# Antibody Fv design against a DUF2147 domain-containing protein

The target was a DUF2147 domain-containing protein from Sphingobacteriaceae.

Target sequence (residues named without a chain prefix): MKYLSILLLFTAISFSGFSQNKDAILGQWVNASGEAHIEIFKKSEKYFGKIVWLKDPKDDKGANKTDIKNPDPDLKSKPIMGLELLRDFVYDDGKWTDGKIYDPKSGKTYSCNITEKSNGQLNIRGYIGISLIGRSEVWKRVK

Starting heavy (HC) and light (LC) chains, each numbered sequentially: VH: QVQLVETGGGLVQPGGSLRLSCEASEISFSKYWMTWVRQAPGKGLEWVSLINPAGNTLLSDSLKGRFTVSRDNSKNTMNLEMNSLRAGDTAVYYCARNLLPGQGIMDVWGQGTTVTVSS VL: AIQLTQSPSSLSASVGDRVTITCQATHDIGTSMNWYQQKPGKAPKLLIYDADDLQTGVPSRFSGSGFGTTFTFTISSLQPEDIATYFCHQDYDNSIIFGPGTKVEIK

The predicted pose of the binder on its target:
Amino acid sequence: MKYLSILLLFTAISFSGFSQNKDAILGQWVNASGEAHIEIFKKSEKYFGKIVWLKDPKDDKGANKTDIKNPDPDLKSKPIMGLELLRDFVYDDGKWTDGKIYDPKSGKTYSCNITEKSNGQLNIRGYIGISLIGRSEVWKRVK
Amino acid sequence: QVQLVETGGGLVQPGGSLRLSCEASEISFSKYWMTWVRQAPGKGLEWVSLINPAGNTLLSDSLKGRFTVSRDNSKNTMNLEMNSLRAGDTAVYYCARNLLPGQGIMDVWGQGTTVTVSS
Amino acid sequence: AIQLTQSPSSLSASVGDRVTITCQATHDIGTSMNWYQQKPGKAPKLLIYDADDLQTGVPSRFSGSGFGTTFTFTISSLQPEDIATYFCHQDYDNSIIFGPGTKVEIK
């Protein structure tokens, strides 16, 4: 009565498909600062990412960190853990584009490109319209 | 295979105007960011302008006020309008397709069109 | 404003030699360094983007490396068809700038 049937579900998923280029970004990644792990997942043929681990999950008062920099006051009390910071990426010929990345440290949202580097790491490029063509950082797969 | 073809180059007097066109073949032109780059004879490459799918533009600071970039997605064309031309604008002008939105990386290039500004 | 320098400005090497070109940026640009080849009389061609990613269809003898302010472009075994000028290029923030180029010739 206490066994999870995890093995049957994961075994069927693992053996039912070959890795495709579009699905290469699925799984867990360490961001450039090492302060968070992001799980990239797929729904409705688009790619999303949520925070699944934080190096420092508590604020200075010992409470769980919340999205205090969010420009929407109604969202400032939402937890950082589980925050969906990557949204709406579409795969096209080796690239994941048309998505957004939200930075909870600044409360800013950027247009974003994700590319897979030849060593299997991710290049994450954030930009704002045409006036700021952006900056990149590298994410590594969680081992 | 994607091809880019520049047209409209030629000989023009100082102070004159010229309109360059870049036509894209058999691509979904409307989704790509596009770039103009120029190269003076015997010199290096110089970035001129960037335009996104919506028609928003970024120009090199030294060319603002004289050059205008535009696009017509229904015709798969990008244009460079050059006014108040100077001898220093003499160059081969390349159009290029950007590899990714919001990045200045150019993965497809035309063969260029030559502009000569001479009295 | 960000400026790029390349060294050397020109070089001569034999077929089969390893060729290395260095590009220096005046500011930290992270991985936002790209490399183009321009053969005489031809349009430029993208070889390397984002410091070390090889463009599709580019031979594996070409490679790039670096981060921050110092970047290296390498041809592991120079071929006759590699006679060209090689440009570094950065697209960090709102700045799009090419380096001055390095002319590569065969001895």

All structures and binding outcomes here were computational predictions, not laboratory measurements.

## The arginine pair and the Ile130 loop

Step 1 changed LC serine 32 to glutamate and LC tyrosine 92 to asparagine. The serine had hydrogen-bonded to the target's Arg125, and the tyrosine to Arg135. Predicted affinity was about the same, so the starting design remained the template, the best design so far. LC Glu32 formed a salt bridge with Arg125 and a hydrogen bond to Ser136, but LC Asp91 lost Arg125 and LC Asn92 missed Arg135. Gains and losses may have cancelled.

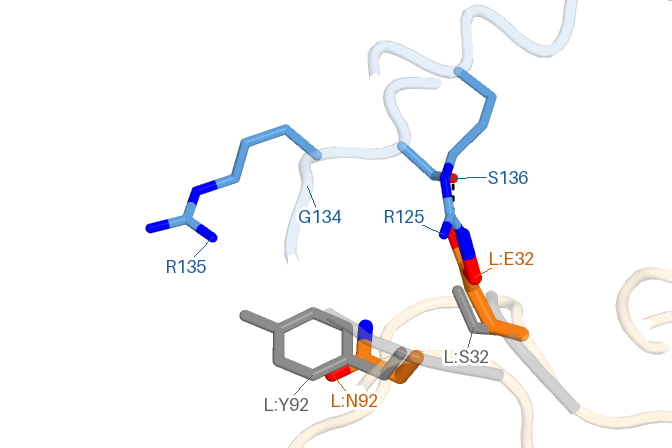
LC serine 32 to glutamate and tyrosine 92 to asparagine near Arg125, Arg135 and Ser136, with old side chains gray, new ones orange and target residues blue. The close-ups each come from a single predicted structure, whose polar contacts are dashed; some don't hold up in repeat predictions, and the text doesn't count them.

Step 2 took HC leucine 50 to glutamate and HC glycine 102 to isoleucine. The leucine had rested on Ile130, while the glycine grazed Arg125, Tyr127 and Ile133. The design was predicted to bind far worse. No reliable binding arrangement emerged, so contacts offered no explanation, though a charge beside Ile130 or crowding at HC 102 was plausible.

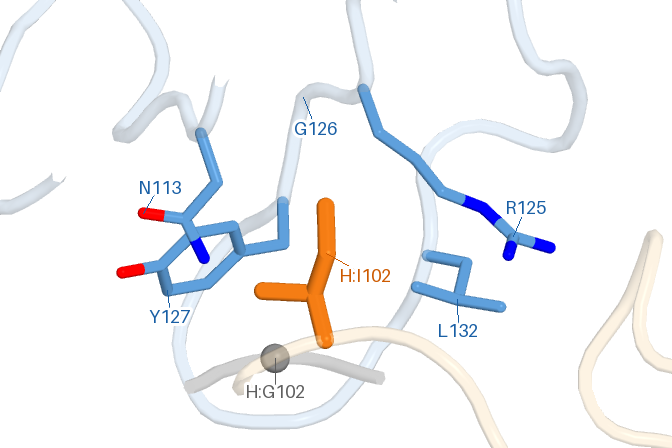
HC glycine 102 to isoleucine, with Asn113, Arg125 and Tyr127.

Step 3 changed HC lysine 31 to tyrosine and LC aspartate 93 to asparagine. The original residues had formed salt bridges with Asp92 and Arg135, respectively. Predicted affinity decreased. LC Asn93 kept a backbone hydrogen bond to Gly134, but both charge pairs disappeared, which was probably the cost.

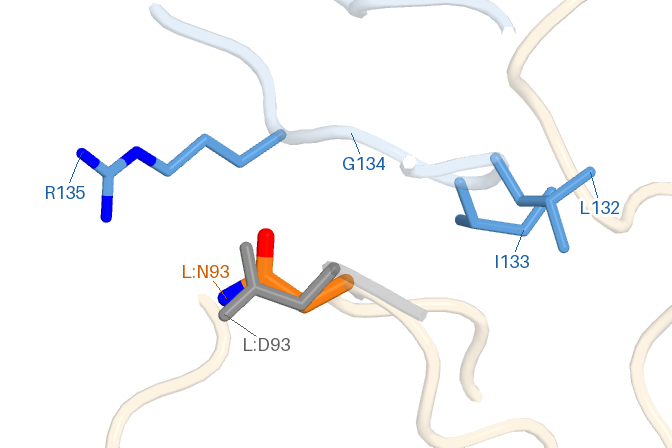
LC aspartate 93 to asparagine beside Gly134 and Arg135.

In step 4, the substitutions were HC leucine 50 to glycine and HC threonine 57 to lysine. Both residues had touched Ile130, the threonine only faintly. This variant was predicted to bind more weakly. The glycine merely brushed Leu132, the lysine found no lasting partner, and LC Asp93 lost Gly134 and Arg135. Removing the leucine's bulk may have shifted the interface.

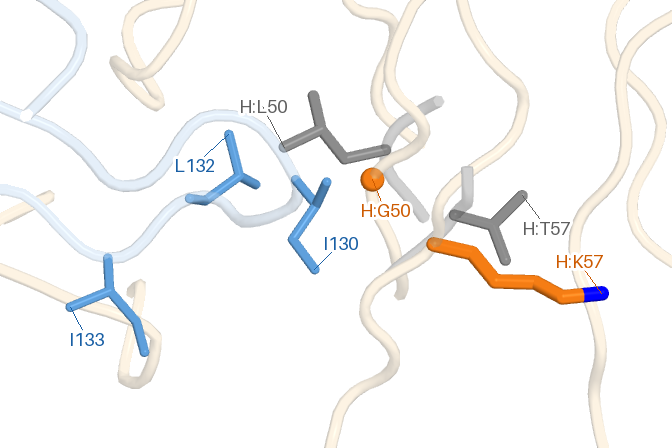
HC leucine 50 to glycine and threonine 57 to lysine, with Ile130, Leu132 and Ile133.

Step 5 changed HC asparagine 56 to isoleucine and HC glutamine 103 to glutamate. The asparagine had lain against Ile130, and the glutamine had touched Arg125 and hydrogen-bonded to Asn113. The pair was expected to reduce affinity. HC Glu103 kept both contacts, but HC Ile56 scarcely reached Ile130 and HC Leu100 left Thr115, suggesting looser packing.

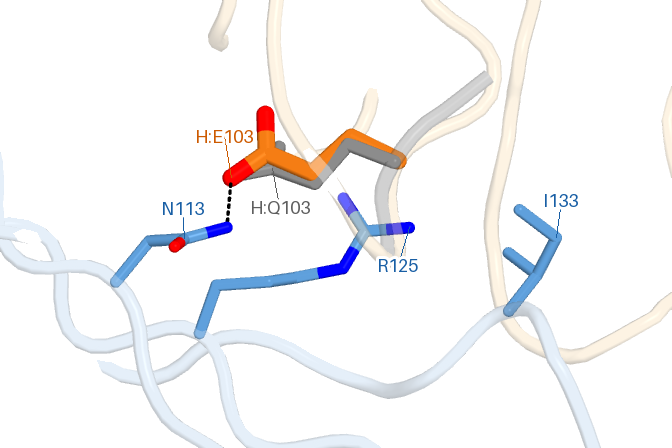
HC glutamine 103 to glutamate near Asn113 and Arg125.

## The strand face around Asn113, Asn123 and Arg125

Step 6 took HC leucine 99 to proline and HC proline 101 to lysine, residues that had contacted Lys95 and Asn113, respectively. Predicted affinity held roughly level, and the template stayed. HC Lys101 kept the backbone bond to Asn113, paired with Asp98 and lay against Tyr127, perhaps offsetting the contact with Lys95 that HC Pro99 lost.

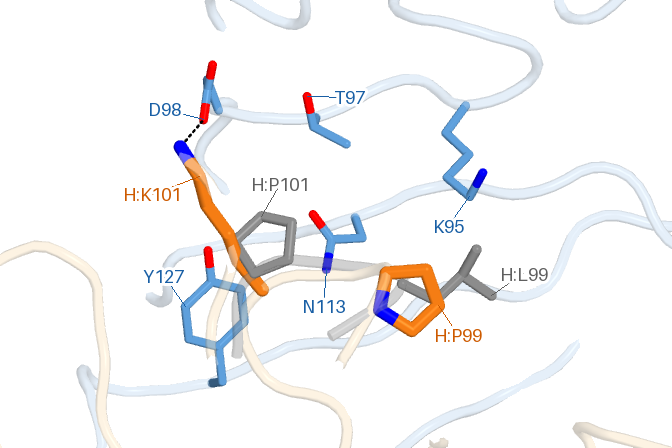
HC leucine 99 to proline and proline 101 to lysine, with Lys95, Asp98, Asn113 and Tyr127.

Step 7 changed HC asparagine 56 to glutamine and LC serine 32 to aspartate. The asparagine had touched Ile130, and the serine had hydrogen-bonded to Arg125. The design was predicted to bind better and became the template. HC Gln56 stayed on Ile130, while LC Asp32 made a salt bridge with Arg125 and hydrogen bonds to the side chain and backbone of Ser136. Unlike the longer glutamate in step 1, it left LC Asp91 paired with Arg125. That may have helped, although neither substitution was tested alone.

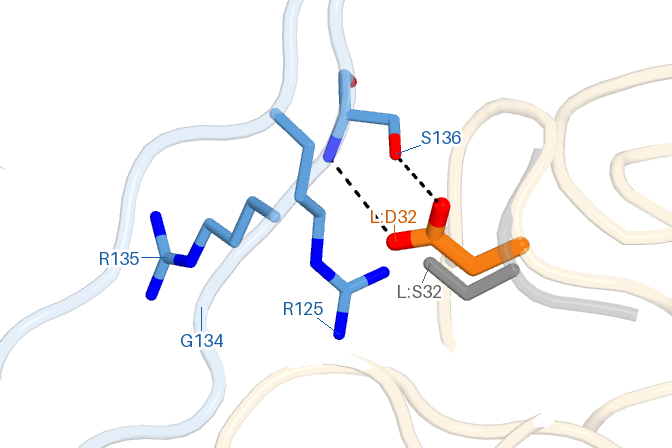
LC serine 32 to aspartate beside Arg125, Arg135 and Ser136.

Step 8 combined LC threonine 31 to asparagine with LC methionine 33 to phenylalanine. In this template the threonine only skimmed Asn123, Ser136 and Val138, and the methionine had no stable target contact. Predicted affinity increased, and both substitutions were carried forward. The LC Asn31 amide hydrogen-bonded to Asn123. LC Phe33 did not engage the target, so any contribution was probably through loop shape.

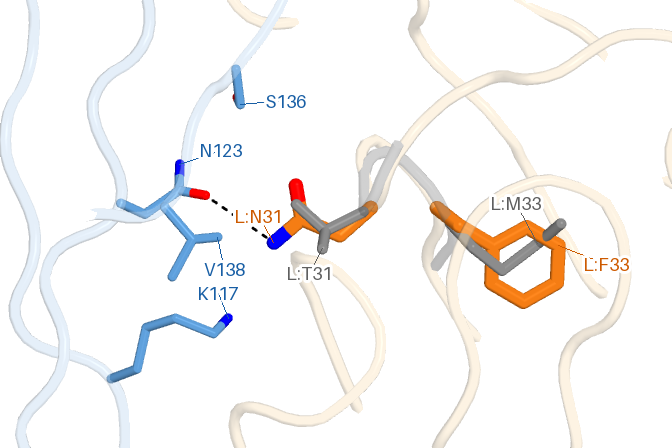
LC threonine 31 to asparagine and methionine 33 to phenylalanine, with Asn123, Ser136 and Val138.

Step 9 changed HC glutamine 103 to threonine and LC aspartate 50 to tyrosine. The glutamine had contacted Asn113 and Arg125, while the aspartate hydrogen-bonded to Asn123 and, through its backbone, Lys117. Predicted to bind more tightly, this design became the template. LC Tyr50 kept both bonds and added packing against Asn123. HC Thr103 gave up Asn113 but stayed on Arg125, which gained a bond from the HC Gly102 backbone. Either substitution could have improved the fit.

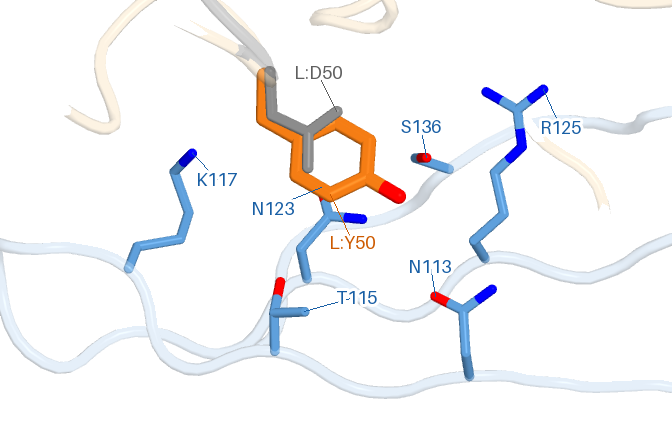
LC aspartate 50 to tyrosine near Lys117 and Asn123.

## The stretch from Tyr127 to Ser136

Step 10 took HC leucine 50 to proline and LC aspartate 32 to serine. The leucine had touched Ile130, and the aspartate Arg125, Arg135 and Ser136. Predicted binding was comparable, and the template was retained. HC Pro50 still met Ile130, while LC Ser32 offered only a hydrogen bond to Arg125. The salt bridge therefore seemed dispensable here, unless the proline compensated.

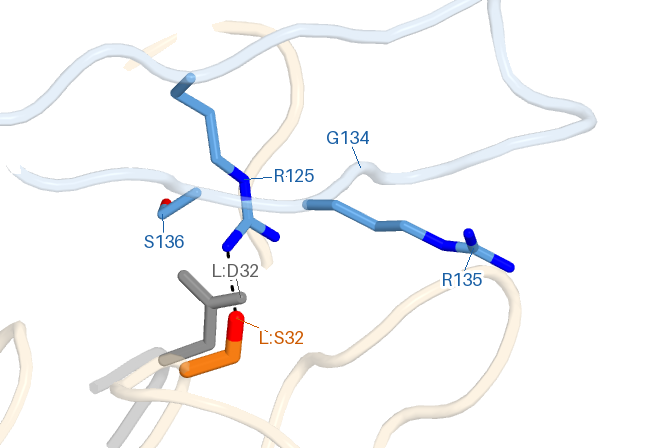
LC aspartate 32 to serine, with Arg125, Arg135 and Ser136.

Step 11 changed HC glycine 102 to alanine and LC tyrosine 92 to phenylalanine. The glycine backbone had bonded to Arg125, and the tyrosine to Arg135. The result was inferior by the score. LC Phe92, lacking a hydroxyl, kept only its packing. HC Ala102 added contacts with Tyr127 and Gly134, but HC Trp33, HC Leu50 and HC Asn52 all left Ile130. The extra methyl may have displaced that loop.

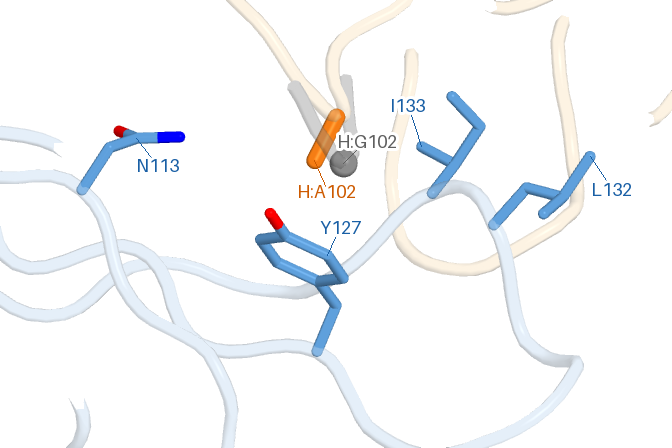
HC glycine 102 to alanine near Tyr127, Leu132 and Ile133.

Step 12 paired HC leucine 58 to valine with HC glycine 102 to alanine. The leucine had grazed Ile130, and the glycine had bonded to Arg125. Predicted affinity decreased. HC Val58 reached Ile130 and the alanine met Tyr127 and Ile133, but HC Trp33 lost Tyr127, and LC Asn94 lost Ser131 and Leu132. Together with steps 2 and 11, this suggested that a side chain at HC 102 disturbed neighboring contacts.

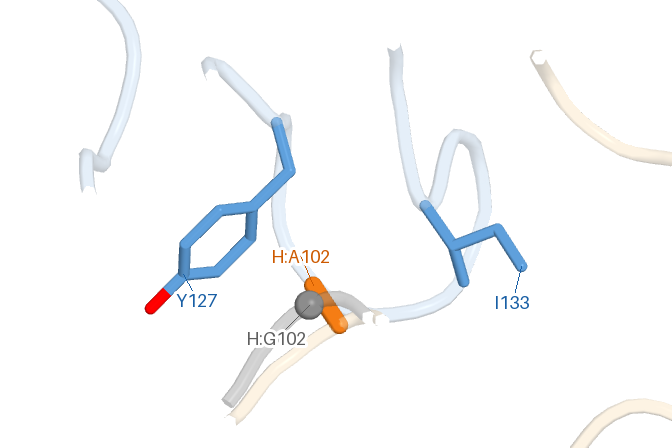
HC glycine 102 to alanine beside Tyr127 and Ile133.

Step 13 changed HC glutamine 56 to threonine and HC leucine 99 to isoleucine. Their partners had been Ile130 and Lys95, respectively. With predicted affinity essentially unchanged, neither was adopted. HC Ile99 kept Lys95, while HC Thr56 and HC Trp33 traded Ile130 for Leu132. The new packing may have balanced the losses, which included the HC Lys31 salt bridge.

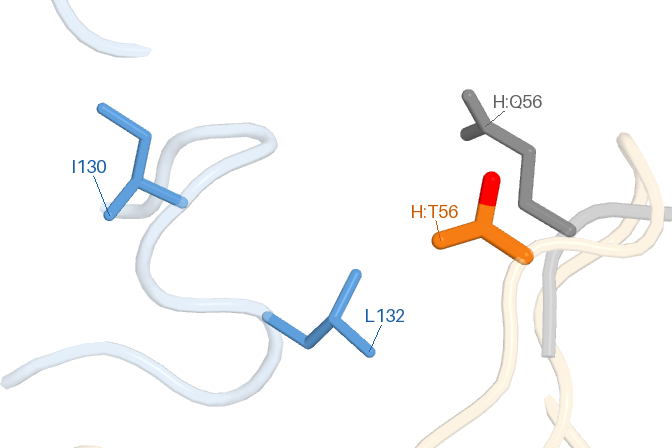
HC glutamine 56 to threonine, with Ile130 and Leu132.

Step 14 took HC asparagine 52 to threonine and LC aspartate 93 to glutamate. The asparagine had touched Ile130, and the aspartate Leu132, Gly134 and Arg135. The variant was predicted to bind about as well, leaving the template in place. HC Thr52 held Ile130 and LC Glu93 preserved the Arg135 salt bridge. Alongside step 3, this suggested that charge mattered more than length at LC 93.

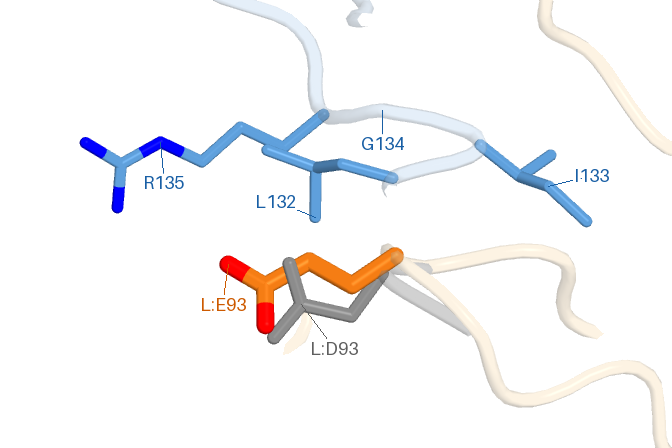
LC aspartate 93 to glutamate near Leu132, Gly134 and Arg135.

## The Lys95 and Ser131 regions

Step 15 changed HC leucine 58 to isoleucine and HC leucine 100 to tyrosine. The former had brushed Ile130, while the latter sat against Lys95, Asn113 and Thr115. The design was predicted to bind worse. HC Ile58 met Ile130 and Ile133, but HC Tyr100 lost Asn113 and HC Leu99 lost Lys95. The aromatic ring possibly fitted these strands less well.

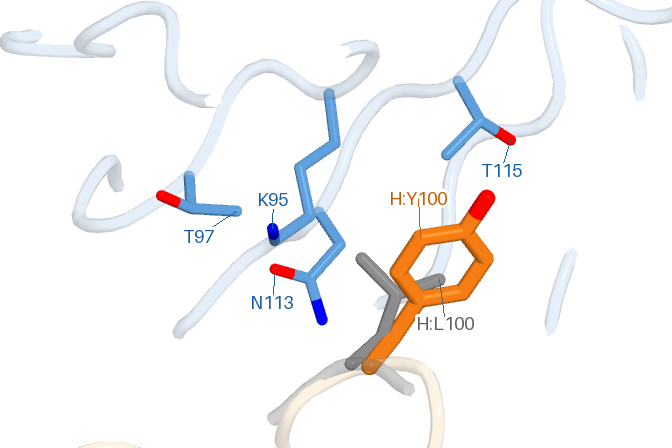
HC leucine 100 to tyrosine, with Lys95, Asn113 and Thr115.

Step 16 combined HC threonine 103 to serine with LC asparagine 94 to glutamine. The threonine had rested on Arg125, while the asparagine touched Leu132 and bonded to the Ser131 backbone. Predicted affinity barely moved, and the template stood. LC Gln94 kept both contacts and added packing against Ser131, perhaps making up for the smaller serine's faint contact with Arg125.

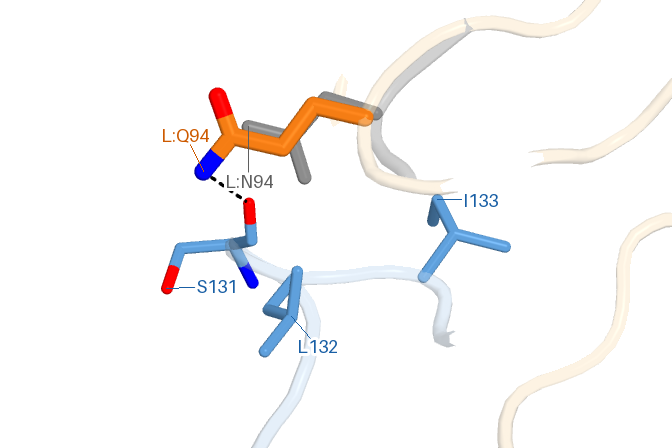
LC asparagine 94 to glutamine beside Ser131 and Leu132.

## The whole interface

The best design was the template from step 9, predicted to bind far better than the start. It carried HC Gln56 and Thr103, together with LC Asn31, Asp32, Phe33 and Tyr50.

Final sequences: VH: QVQLVETGGGLVQPGGSLRLSCEASEISFSKYWMTWVRQAPGKGLEWVSLINPAGQTLLSDSLKGRFTVSRDNSKNTMNLEMNSLRAGDTAVYYCARNLLPGTGIMDVWGQGTTVTVSS VL: AIQLTQSPSSLSASVGDRVTITCQATHDIGNDFNWYQQKPGKAPKLLIYYADDLQTGVPSRFSGSGFGTTFTFTISSLQPEDIATYFCHQDYDNSIIFGPGTKVEIK

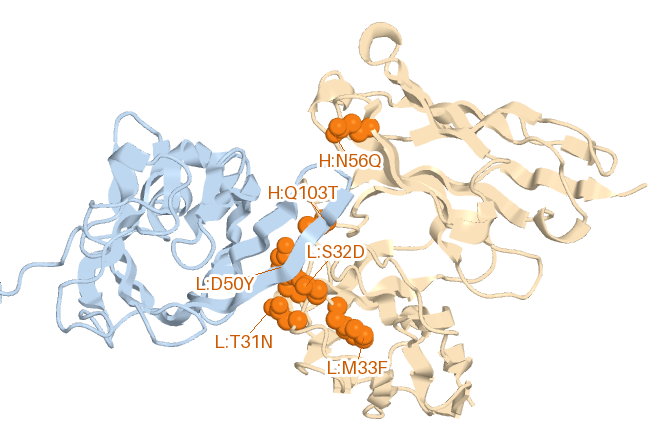
The final complex, with the target pale blue, the binder pale orange and side chains that differ from the start as orange spheres.

The predictions favored an acidic light chain facing the target's basic residues: LC 52 and 53 at Lys117, LC 91 at Arg125, and LC 93 at Arg135. Aspartate at LC 32 fitted this pattern, though serine was tolerated. Around Asn123, they favored an amide at LC 31 and tyrosine at LC 50.

On the heavy chain, the favored design placed HC Trp33 and a nonpolar HC 50 against Ile130, HC Lys31 opposite Asp92, leucine at HC 100 on the strands, and a small neutral residue at HC 103 beside Arg125. Because substitutions came in pairs, individual preferences remained inferences. The predictions argued against glutamate or glycine at HC 50, tyrosine at HC 100, removing the HC 31 and LC 93 charges together and, most consistently, replacing HC Gly102.